# A Walk Along an Acyl Carrier Protein Interface

## The starting design and how it sits

The target is an acyl carrier protein from Alphaproteobacteria, possibly one domain of a longer chain. Proteins of this family carry growing acyl chains during fatty acid synthesis.

Target: MDDEQFEKLVKVIRRTFAQPQLEISRHTTAADVPGWDSLSNLFLIMEIEASFGVSLSADELAQLPDMGALGDFIGSREPQ

The binder is an antibody Fv, a heavy and a light variable domain, numbered here straight along each chain.

Starting design: VH: QVQLVQSGAEVKKPGSSVKVSCKASGGSISNRAISWVRQAPGQGLEWMGGIAAIFGLTNYAQKFQGRVTITADESTSTAYMELSSLRSEDTAVYYCARSWGLLPYGNNLYVWGQGTMVTVSS VL: QSVLTQPPSVSGAPGQRVTISCTGGNSNVIDDDFVHWYQQLPGAAPKLLIYGDNNRASGVPDRFSGSQSGTSASLAITGLQADDEADYYCQSGDIILLESFFGGGTQLTVL

Here is the predicted structure of the unmutated complex.
Amino acid sequence: MDDEQFEKLVKVIRRTFAQPQLEISRHTTAADVPGWDSLSNLFLIMEIEASFGVSLSADELAQLPDMGALGDFIGSREPQ
Amino acid sequence: QVQLVQSGAEVKKPGSSVKVSCKASGGSISNRAISWVRQAPGQGLEWMGGIAAIFGLTNYAQKFQGRVTITADESTSTAYMELSSLRSEDTAVYYCARSWGLLPYGNNLYVWGQGTMVTVSS
Amino acid sequence: QSVLTQPPSVSGAPGQRVTISCTGGNSNVIDDDFVHWYQQLPGAAPKLLIYGDNNRASGVPDRFSGSQSGTSASLAITGLQADDEADYYCQSGDIILLESFFGGGTQLTVL
Repeated sequence: MDDEQFEKLVKVIRRTFAQPQLEISRHTTAADVPGWDSLSNLFLIMEIEASFGVSLSADELAQLPDMGALGDFIGSREPQ
Repeated sequence: QVQLVQSGAEVKKPGSSVKVSCKASGGSISNRAISWVRQAPGQGLEWMGGIAAIFGLTNYAQKFQGRVTITADESTSTAYMELSSLRSEDTAVYYCARSWGLLPYGNNLYVWGQGTMVTVSS
Repeated sequence: QSVLTQPPSVSGAPGQRVTISCTGGNSNVIDDDFVHWYQQLPGAAPKLLIYGDNNRASGVPDRFSGSQSGTSASLAITGLQADDEADYYCQSGDIILLESFFGGGTQLTVL
């Protein structure tokens, strides 16, 4: 996933958690994000779909170790 | 394909209230957020508020805070918008729209109802 | 006065390219949230054209495109057609206020 698309993912994360100043890098994990729980997982999945047009399941999200891996997953599935 | 069908046109007096309904068919009202957007004659679109019914989350535009109530009834697949203390400047077409995500604000509105004309006159 | 500013009108000849701008008064919109674009034909409800800054909604031809940079976004329409004559609205959320805003709308005339 290129830097431009990764900045879109950062926007999705900041928006989902209502934290506009949250620092996100490709190495950021779920544990690094305050308020990340099973409910926010559902919101994040839906916001990714709303912004990128990419579906992912809770199980798929759970297998991704960091935001870089999430970005690569989204990039592999984006509609052309 | 989800479709949204709204209640019919209404004529109201100043100081009264109006409640507009928005029925979803072909999908659930509660698994996406629903927004209410109005358009005064010859004017632009104005977001009033939204609801994510599955979580009981509502957000209202500050302009309408205290006058607008947005609710949903999952058993009938229907959302409602009630606007109180009506004034002549509330004359508008009122739309419901289904958003793609669950946040009650900021998401794209990919399905729109046909609109409900509300006329407020003395 | 809209939080999101659009030109009141734009025009173009058939086959030409036009752009419609959408500018936020602060970074809470557009820069910190996504922009969506809507077409409203006369007498009709709005229709989603572009979501998430630059994704086309289903059935929207590829001559419609969106872009965003900083606090500004743009809708581009190439190969302009007579039935593109409509009002166009941008929309963005405000992550601080937790509200949605629409631009004031742009009337596109095809000459």

No one has measured binding here: the structures and the effects alike come from a structure prediction model. Below, binder residues are always labeled heavy or light, and unlabeled residues belong to the target.

The antibody sits mostly on helices. The heavy chain covers a greasy patch: heavy F55 lies against L39, L42 and F43, heavy L57 against F43, and heavy L102 against L42, F43 and M46. Around it the surface is charged. Heavy N107 hydrogen-bonds to R15 and E47, and light D33 forms a salt bridge with R15. The light chain covers the K8 and K11 side, where light F34 packs, light D53 pairs with K11, and light G52 offers a backbone hydrogen bond to K8. Light I95 and I96 rest near P20.

## CDR-H2 over F43, and the light-chain loops

The first variant is heavy I34->L + heavy L57->I. Heavy I34, in CDR-H1, has no steady contact with the target, while heavy L57, in CDR-H2, packs on F43. The pair is expected to leave affinity about unchanged, so the running best stays as it is. Heavy L34 still makes no steady contact and heavy I57 only grazes F43. These are swaps between greasy side chains of equal size, which probably explains the small effect.

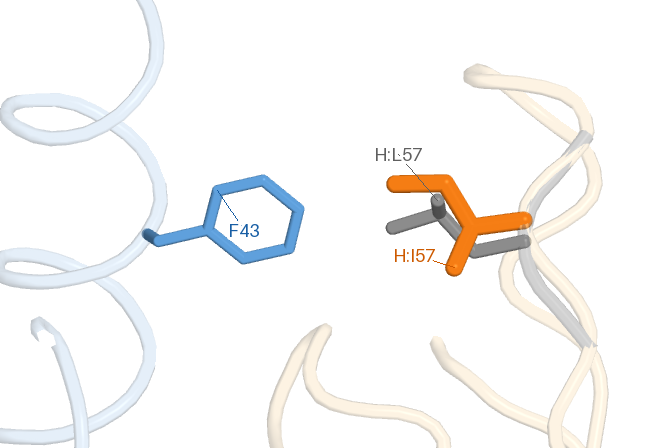
Heavy L57->I near F43, with the old side chain in gray, the new one in orange and the target's residue in blue. Only one of the repeated predictions is pictured each time, with dashes for its possible hydrogen bonds; the description keeps to bonds found in a majority of the models.

The next variant, light G52->D + light I95->Y, works on CDR-L2 and CDR-L3. Light G52 gives its backbone hydrogen bond to K8, and light I95 packs on R14, R15 and P20. Together the mutations are expected to reduce affinity sharply, and neither is kept. The model finds no reliable placement for the new complex, so its contacts cannot be read. One possibility is that there is little room for a side chain where the glycine sits.

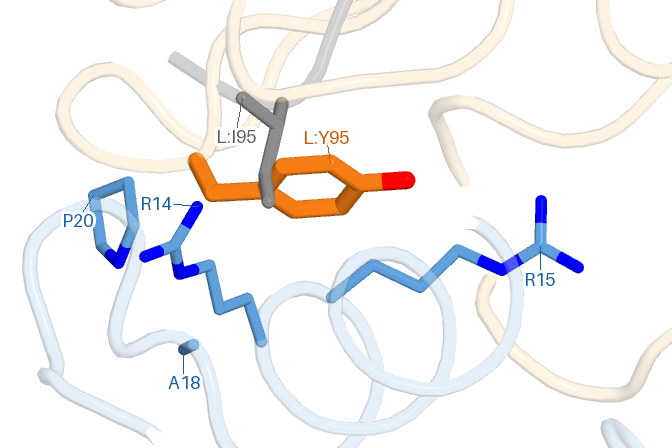
Light I95->Y beside R14, R15, A18 and P20.

Light D31->E + light G52->L comes next. Light D31, in CDR-L1, hardly reaches K11; light G52 again holds K8 through its backbone. A sharp reduction in affinity is expected here too, and the running best stands. Light E31 still only brushes K11. Light L52 now leans on S51, but the bond to K8 is gone, and with it heavy N108's hydrogen bond to the backbone of A50, light F34's contact with S51 and light Y51's with A50. The added bulk at position 52 may push the neighboring loops out of place.

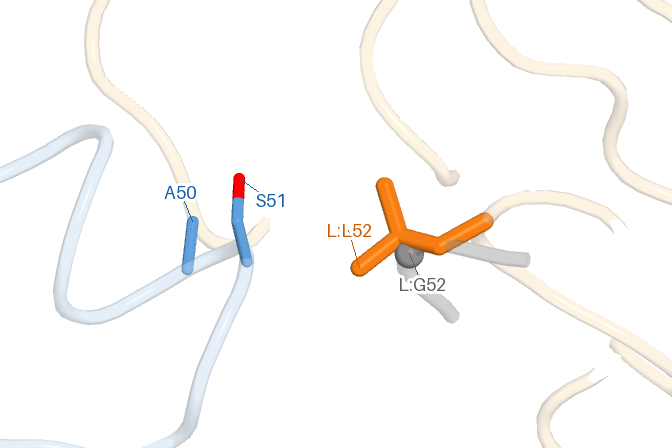
Light G52->L beside A50 and S51.

In light F34->P + light D53->G, both old residues are busy: light F34 packs on K8, K11, V12 and S51, and light D53 forms a salt bridge with K11. Affinity is expected to fall steeply, and neither mutation is carried forward. Light P34 touches only R15, and light G53 touches nothing steadily. Light D31 picks up a salt bridge and a backbone hydrogen bond to K11, but light D33 loses its own backbone bond there and its packing on R15, and heavy Y105 loses its backbone bond to R15. Proline restricts the backbone, which may have reshaped the loop.

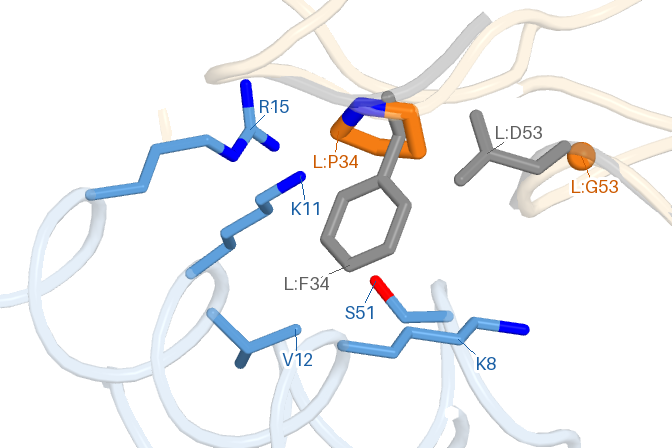
Light F34->P and light D53->G near K8, K11, V12, R15 and S51.

Back in CDR-H2, the variant heavy F55->L + heavy L57->Y changes two neighbors on the greasy patch. Heavy F55 packs on L39, L42 and F43, and heavy L57 on F43. The pair is expected to reduce affinity, though less drastically than the previous one, and is dropped. Heavy L55 keeps only F43, and heavy Y57 has no steady contact. Heavy L103 also loses F43, and light D33 its packing on R15. The smaller leucine probably covers less of the patch than the phenylalanine did.

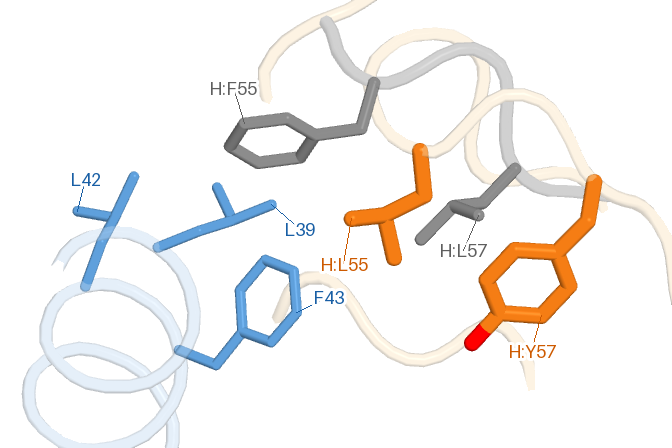
Heavy F55->L and heavy L57->Y over L39, L42 and F43.

## Where CDR-H3 meets CDR-L1

Heavy Y105->V + light D31->R touches both loops. Heavy Y105 makes a backbone hydrogen bond to R15, and light D31 barely meets K11. No real change in affinity is expected, and the running best is kept. Heavy V105 makes the same backbone bond, and light R31 still barely meets K11. Elsewhere contacts trade places: heavy L57 loses F43 and heavy N107 loses R15, while light Y51 gains S51 and light N55 switches its hydrogen bond from the backbone of S51 to K8. A backbone bond need not depend on the side chain, which fits the flat result.

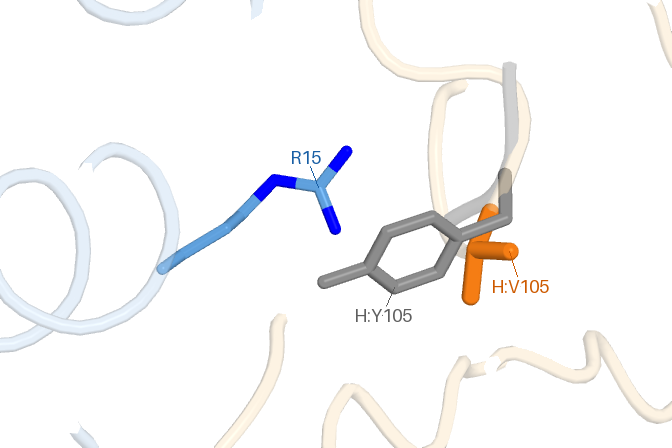
Heavy Y105->V beside R15.

The variant heavy N107->S + light F34->Y follows. Heavy N107 hydrogen-bonds to R15 and E47; light F34 packs on K8, K11, V12 and S51. Affinity is expected to drop, and both mutations are set aside. Heavy S107 only skims R15, E47 and A50. Light Y34 keeps K11, V12 and S51 and adds R15, but gives up K8. Heavy L102 and heavy L103 both lose their backbone bonds to E47, and heavy L57 loses F43. Serine's shorter side chain may not reach the charged pair as asparagine's did.

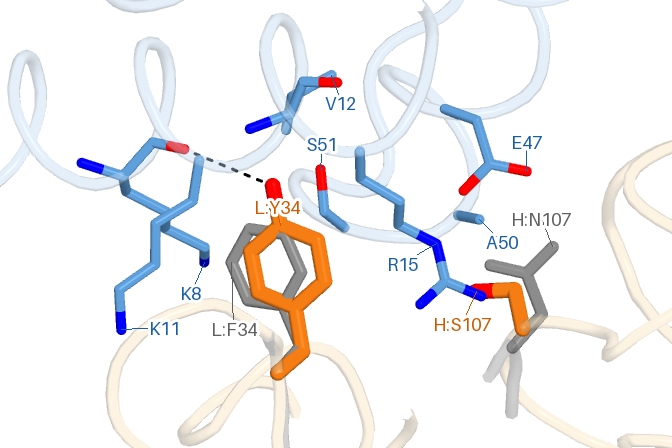
Light F34->Y and heavy N107->S near K8, K11, V12, R15, E47, A50 and S51.

Heavy N108->P + light F34->L takes the same light-chain position again. Heavy N108 hydrogen-bonds to the backbone of A50, and light F34 has the contacts just described. This pair is expected to enhance affinity, so both mutations are carried forward into a new running best. Heavy P108 merely brushes A50, and light L34 keeps K8 and S51. Heavy Y105 now packs on R15 and light D31 gains a backbone bond to K11, while light D33 loses its backbone bond to K11 and its packing on R15, and light D53 loses its salt bridge with K11. More contacts go than arrive, so they do not explain the gain.

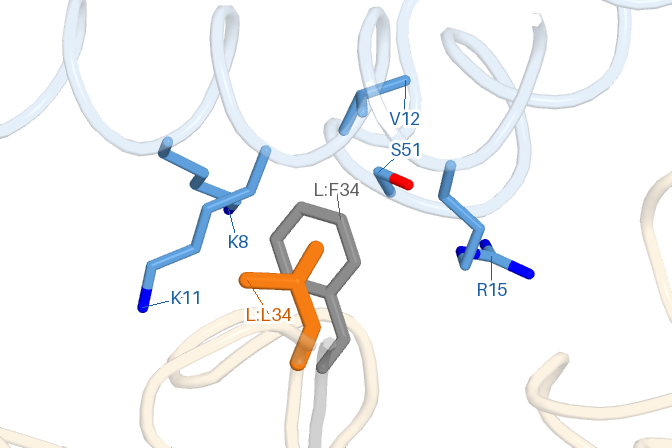
Light F34->L near K8, K11, V12, R15 and S51.

## CDR-H3 along R15, E47 and A50

Heavy G101->M + light G52->N replaces two glycines. Heavy G101 lies close to M46, E47 and A50 with only faint contact, and light G52 holds K8 by its backbone. The variant is expected to weaken affinity severely, and the running best remains. No trustworthy pose emerges, so the new contacts are unknown. Both positions may be too tight for a side chain.

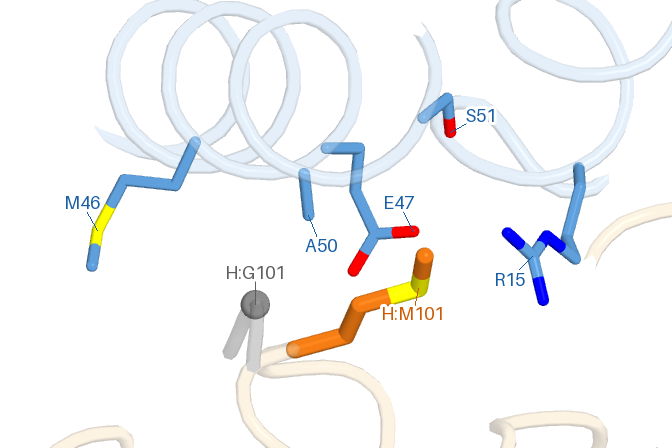
Heavy G101->M near R15, M46, E47, A50 and S51.

Three mutations make up heavy F55->R + heavy G106->R + light I30->L. In the running best, heavy F55 packs on L39 and F43, heavy G106 only just meets R15, and light I30 only just meets K11. Affinity is expected to suffer a large loss, and none of the three is kept. Again the model does not settle on a pose. A charged arginine suits the greasy L39 and F43 poorly, and another placed near R15 would face like charge.

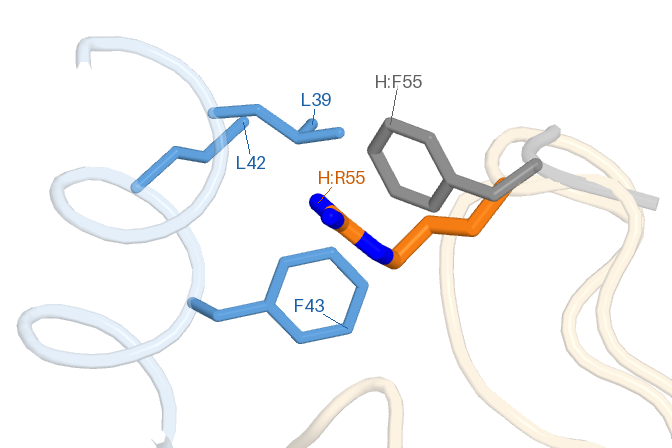
Heavy F55->R laid onto the earlier design's pose, beside L39, L42 and F43.

Heavy Y105->L + light D31->E returns to two familiar positions. Heavy Y105 now both packs on R15 and gives it a backbone hydrogen bond, and light D31 gives one to K11. The two together are expected to cut affinity heavily, and are rejected. Heavy L105 hardly meets R15, and light E31 hardly meets K11. Heavy G106 gains a backbone bond to R15, but heavy L103 loses its packing there and light Y51 loses A50. The lost backbone bonds are a likely part of the cause; heavy V105 had kept its own.

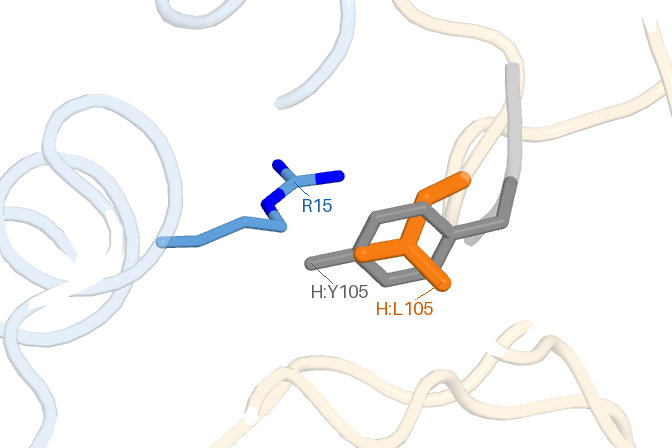
Heavy Y105->L beside R15.

Heavy N107->D + light D33->G removes one acid and adds another. Heavy N107 hydrogen-bonds to R15 and E47, and light D33 has a salt bridge with R15. The exchange is expected to enhance affinity, and both mutations join the running best. Heavy D107 takes over the salt bridge with R15, although it sits near the like charge of E47, and light G33 only grazes K11. Heavy P108 now packs on A50 and light I95 on R14, while heavy L103 loses its backbone bond to E47. An acid facing R15 is sound chemistry, and it seems to serve at least as well from the heavy chain.

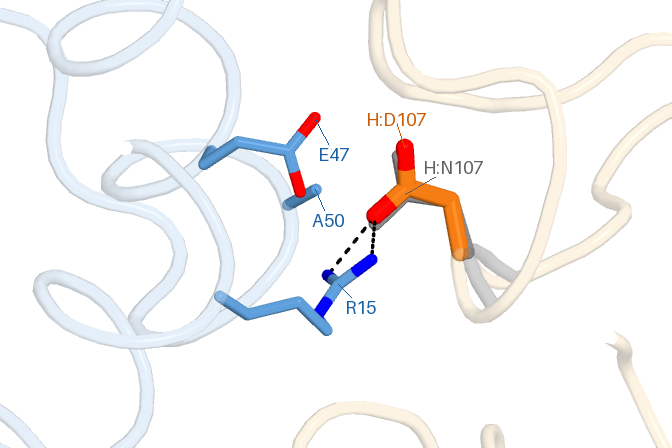
Heavy N107->D near R15, E47 and A50.

## From CDR-H1 to CDR-H3

Heavy A52->L + heavy W100->L + heavy L103->I changes three residues at once. Heavy A52 has no steady contact, heavy W100 packs on E49 and A50, and heavy L103 packs on R15, F43 and E47. The trio is expected to enhance affinity, and all three mutations are carried forward. Heavy L52 reaches F43, heavy L100 keeps A50 but not E49, and heavy I103 holds its predecessor's contacts and adds a backbone bond to E47. Extra greasy cover on F43 probably helps, though the three effects cannot be separated.

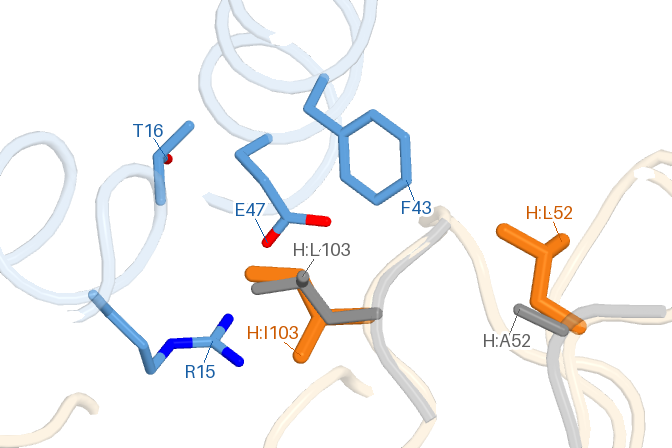
Heavy L103->I and heavy A52->L near R15, T16, F43 and E47.

Next is heavy R32->Y + heavy P108->R. Heavy R32, in CDR-H1, packs on M46, and heavy P108 packs on A50. The expected effect is a severe reduction in affinity, and the running best holds. The complex has no dependable pose, so the contacts give no explanation. A long, charged arginine may simply be a poor match for small A50.

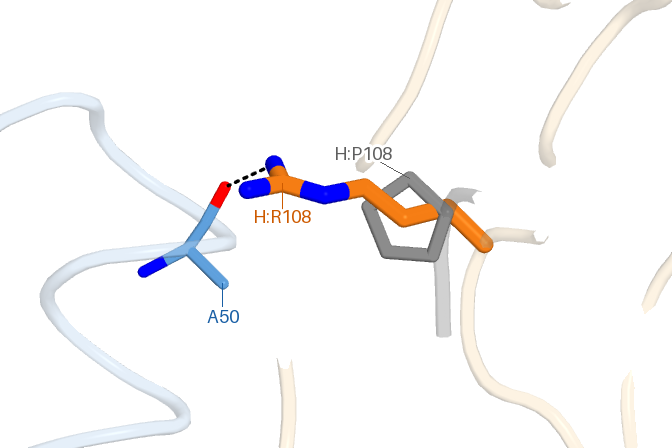
Heavy P108->R beside A50.

In heavy D107->Y + light D32->W, heavy D107 carries the salt bridge with R15, and light D32 scarcely meets K11. Affinity is expected to fall far, and both mutations are discarded. Once more the pose cannot be trusted. Tyrosine has no negative charge to offer R15, which may account for part of the loss.

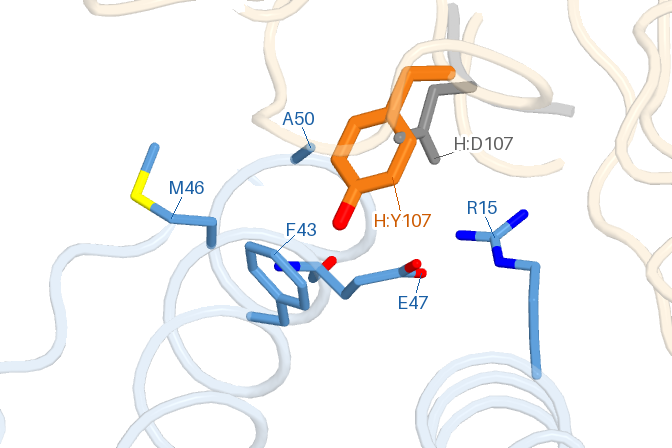
Heavy D107->Y near R15, F43, M46, E47 and A50.

Heavy R32->I + heavy F55->M + heavy I103->H spans all three heavy loops. Heavy R32 packs on M46, heavy F55 on L39 and F43, and heavy I103 on R15, F43 and E47, with a backbone bond to E47. Together they are expected to reduce affinity, and the running best is unchanged. Heavy I32 loses M46, heavy M55 keeps both partners, and heavy H103 keeps R15 and F43 and hydrogen-bonds to E47. Heavy L102 loses its backbone bond to E47, heavy Y105 its packing on R15, and light I95 its contact with R14. Histidine is more polar than isoleucine, perhaps a drawback against F43.

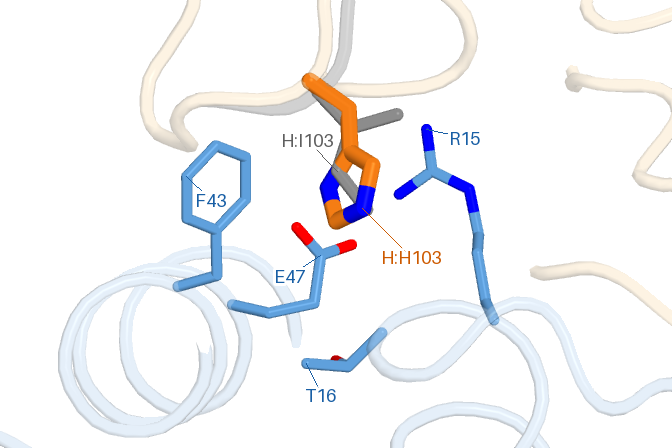
Heavy I103->H near R15, T16, F43 and E47.

Heavy L102->A + light G33->E pairs a trimmed side chain with a new acid. Heavy L102 packs on L42, F43 and M46 and has a backbone bond to E47; light G33 barely meets K11. The variant is expected to reduce affinity, and neither mutation is kept. Heavy A102 retains all but L42. Light E33 forms a salt bridge with R15, and heavy R32 forms one with E49. Against that, heavy I103 loses F43, heavy Y105 its packing on R15, and light I30 a backbone bond to K11. Alanine probably fills the greasy patch too thinly for the new charge pairs to make up.

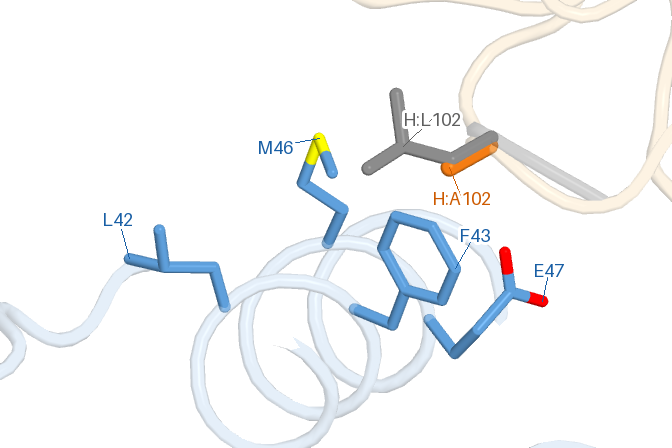
Heavy L102->A near L42, F43, M46 and E47.

## The final design

The overall best is therefore the design that gained heavy A52->L, W100->L and L103->I, on top of heavy N107->D and N108->P and light D33->G and F34->L. Its predicted affinity is far above that of the start, and its modelled interface is confident.

Final design: VH: QVQLVQSGAEVKKPGSSVKVSCKASGGSISNRAISWVRQAPGQGLEWMGGILAIFGLTNYAQKFQGRVTITADESTSTAYMELSSLRSEDTAVYYCARSLGLIPYGDPLYVWGQGTMVTVSS VL: QSVLTQPPSVSGAPGQRVTISCTGGNSNVIDDGLVHWYQQLPGAAPKLLIYGDNNRASGVPDRFSGSQSGTSASLAITGLQADDEADYYCQSGDIILLESFFGGGTQLTVL

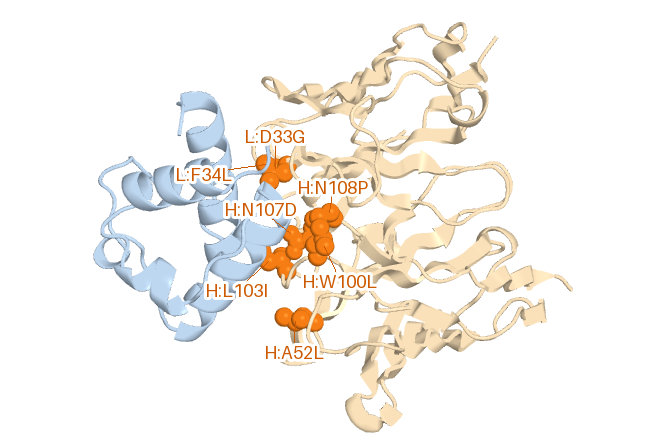
The whole final complex, with the target in pale blue, the binder in pale orange, and the side chains that differ from the start as orange spheres.

## What this target wants from a binder

The predictions favor a greasy heavy-chain surface over L39, L42, F43 and M46. Heavy F55 is best left aromatic: leucine, arginine and methionine all came in losing variants, though never alone. Heavy L102 should stay large, heavy 103 should be leucine or isoleucine rather than histidine, and heavy L52 adds cover on F43. Heavy 57 tolerates leucine or isoleucine.

R15 wants an acid, and heavy D107 supplies it; serine and tyrosine there sat in losing variants. A second acid at light 33 did not rescue the variant that carried it. Heavy 105 appears to matter most for its backbone bond to R15. By A50, a compact proline at heavy 108 is favored over arginine.

On the K8 and K11 side, light 34 favors leucine over phenylalanine, tyrosine or proline, with the caveat that each was tried alongside another mutation. Light G52 deserves the most caution: aspartate, leucine and asparagine all appeared in variants with sharp predicted losses. Avoid bulk at the glycines, charge against the greasy patch, and trust in any single salt bridge, since the one between light D53 and K11 vanished in a variant predicted to improve.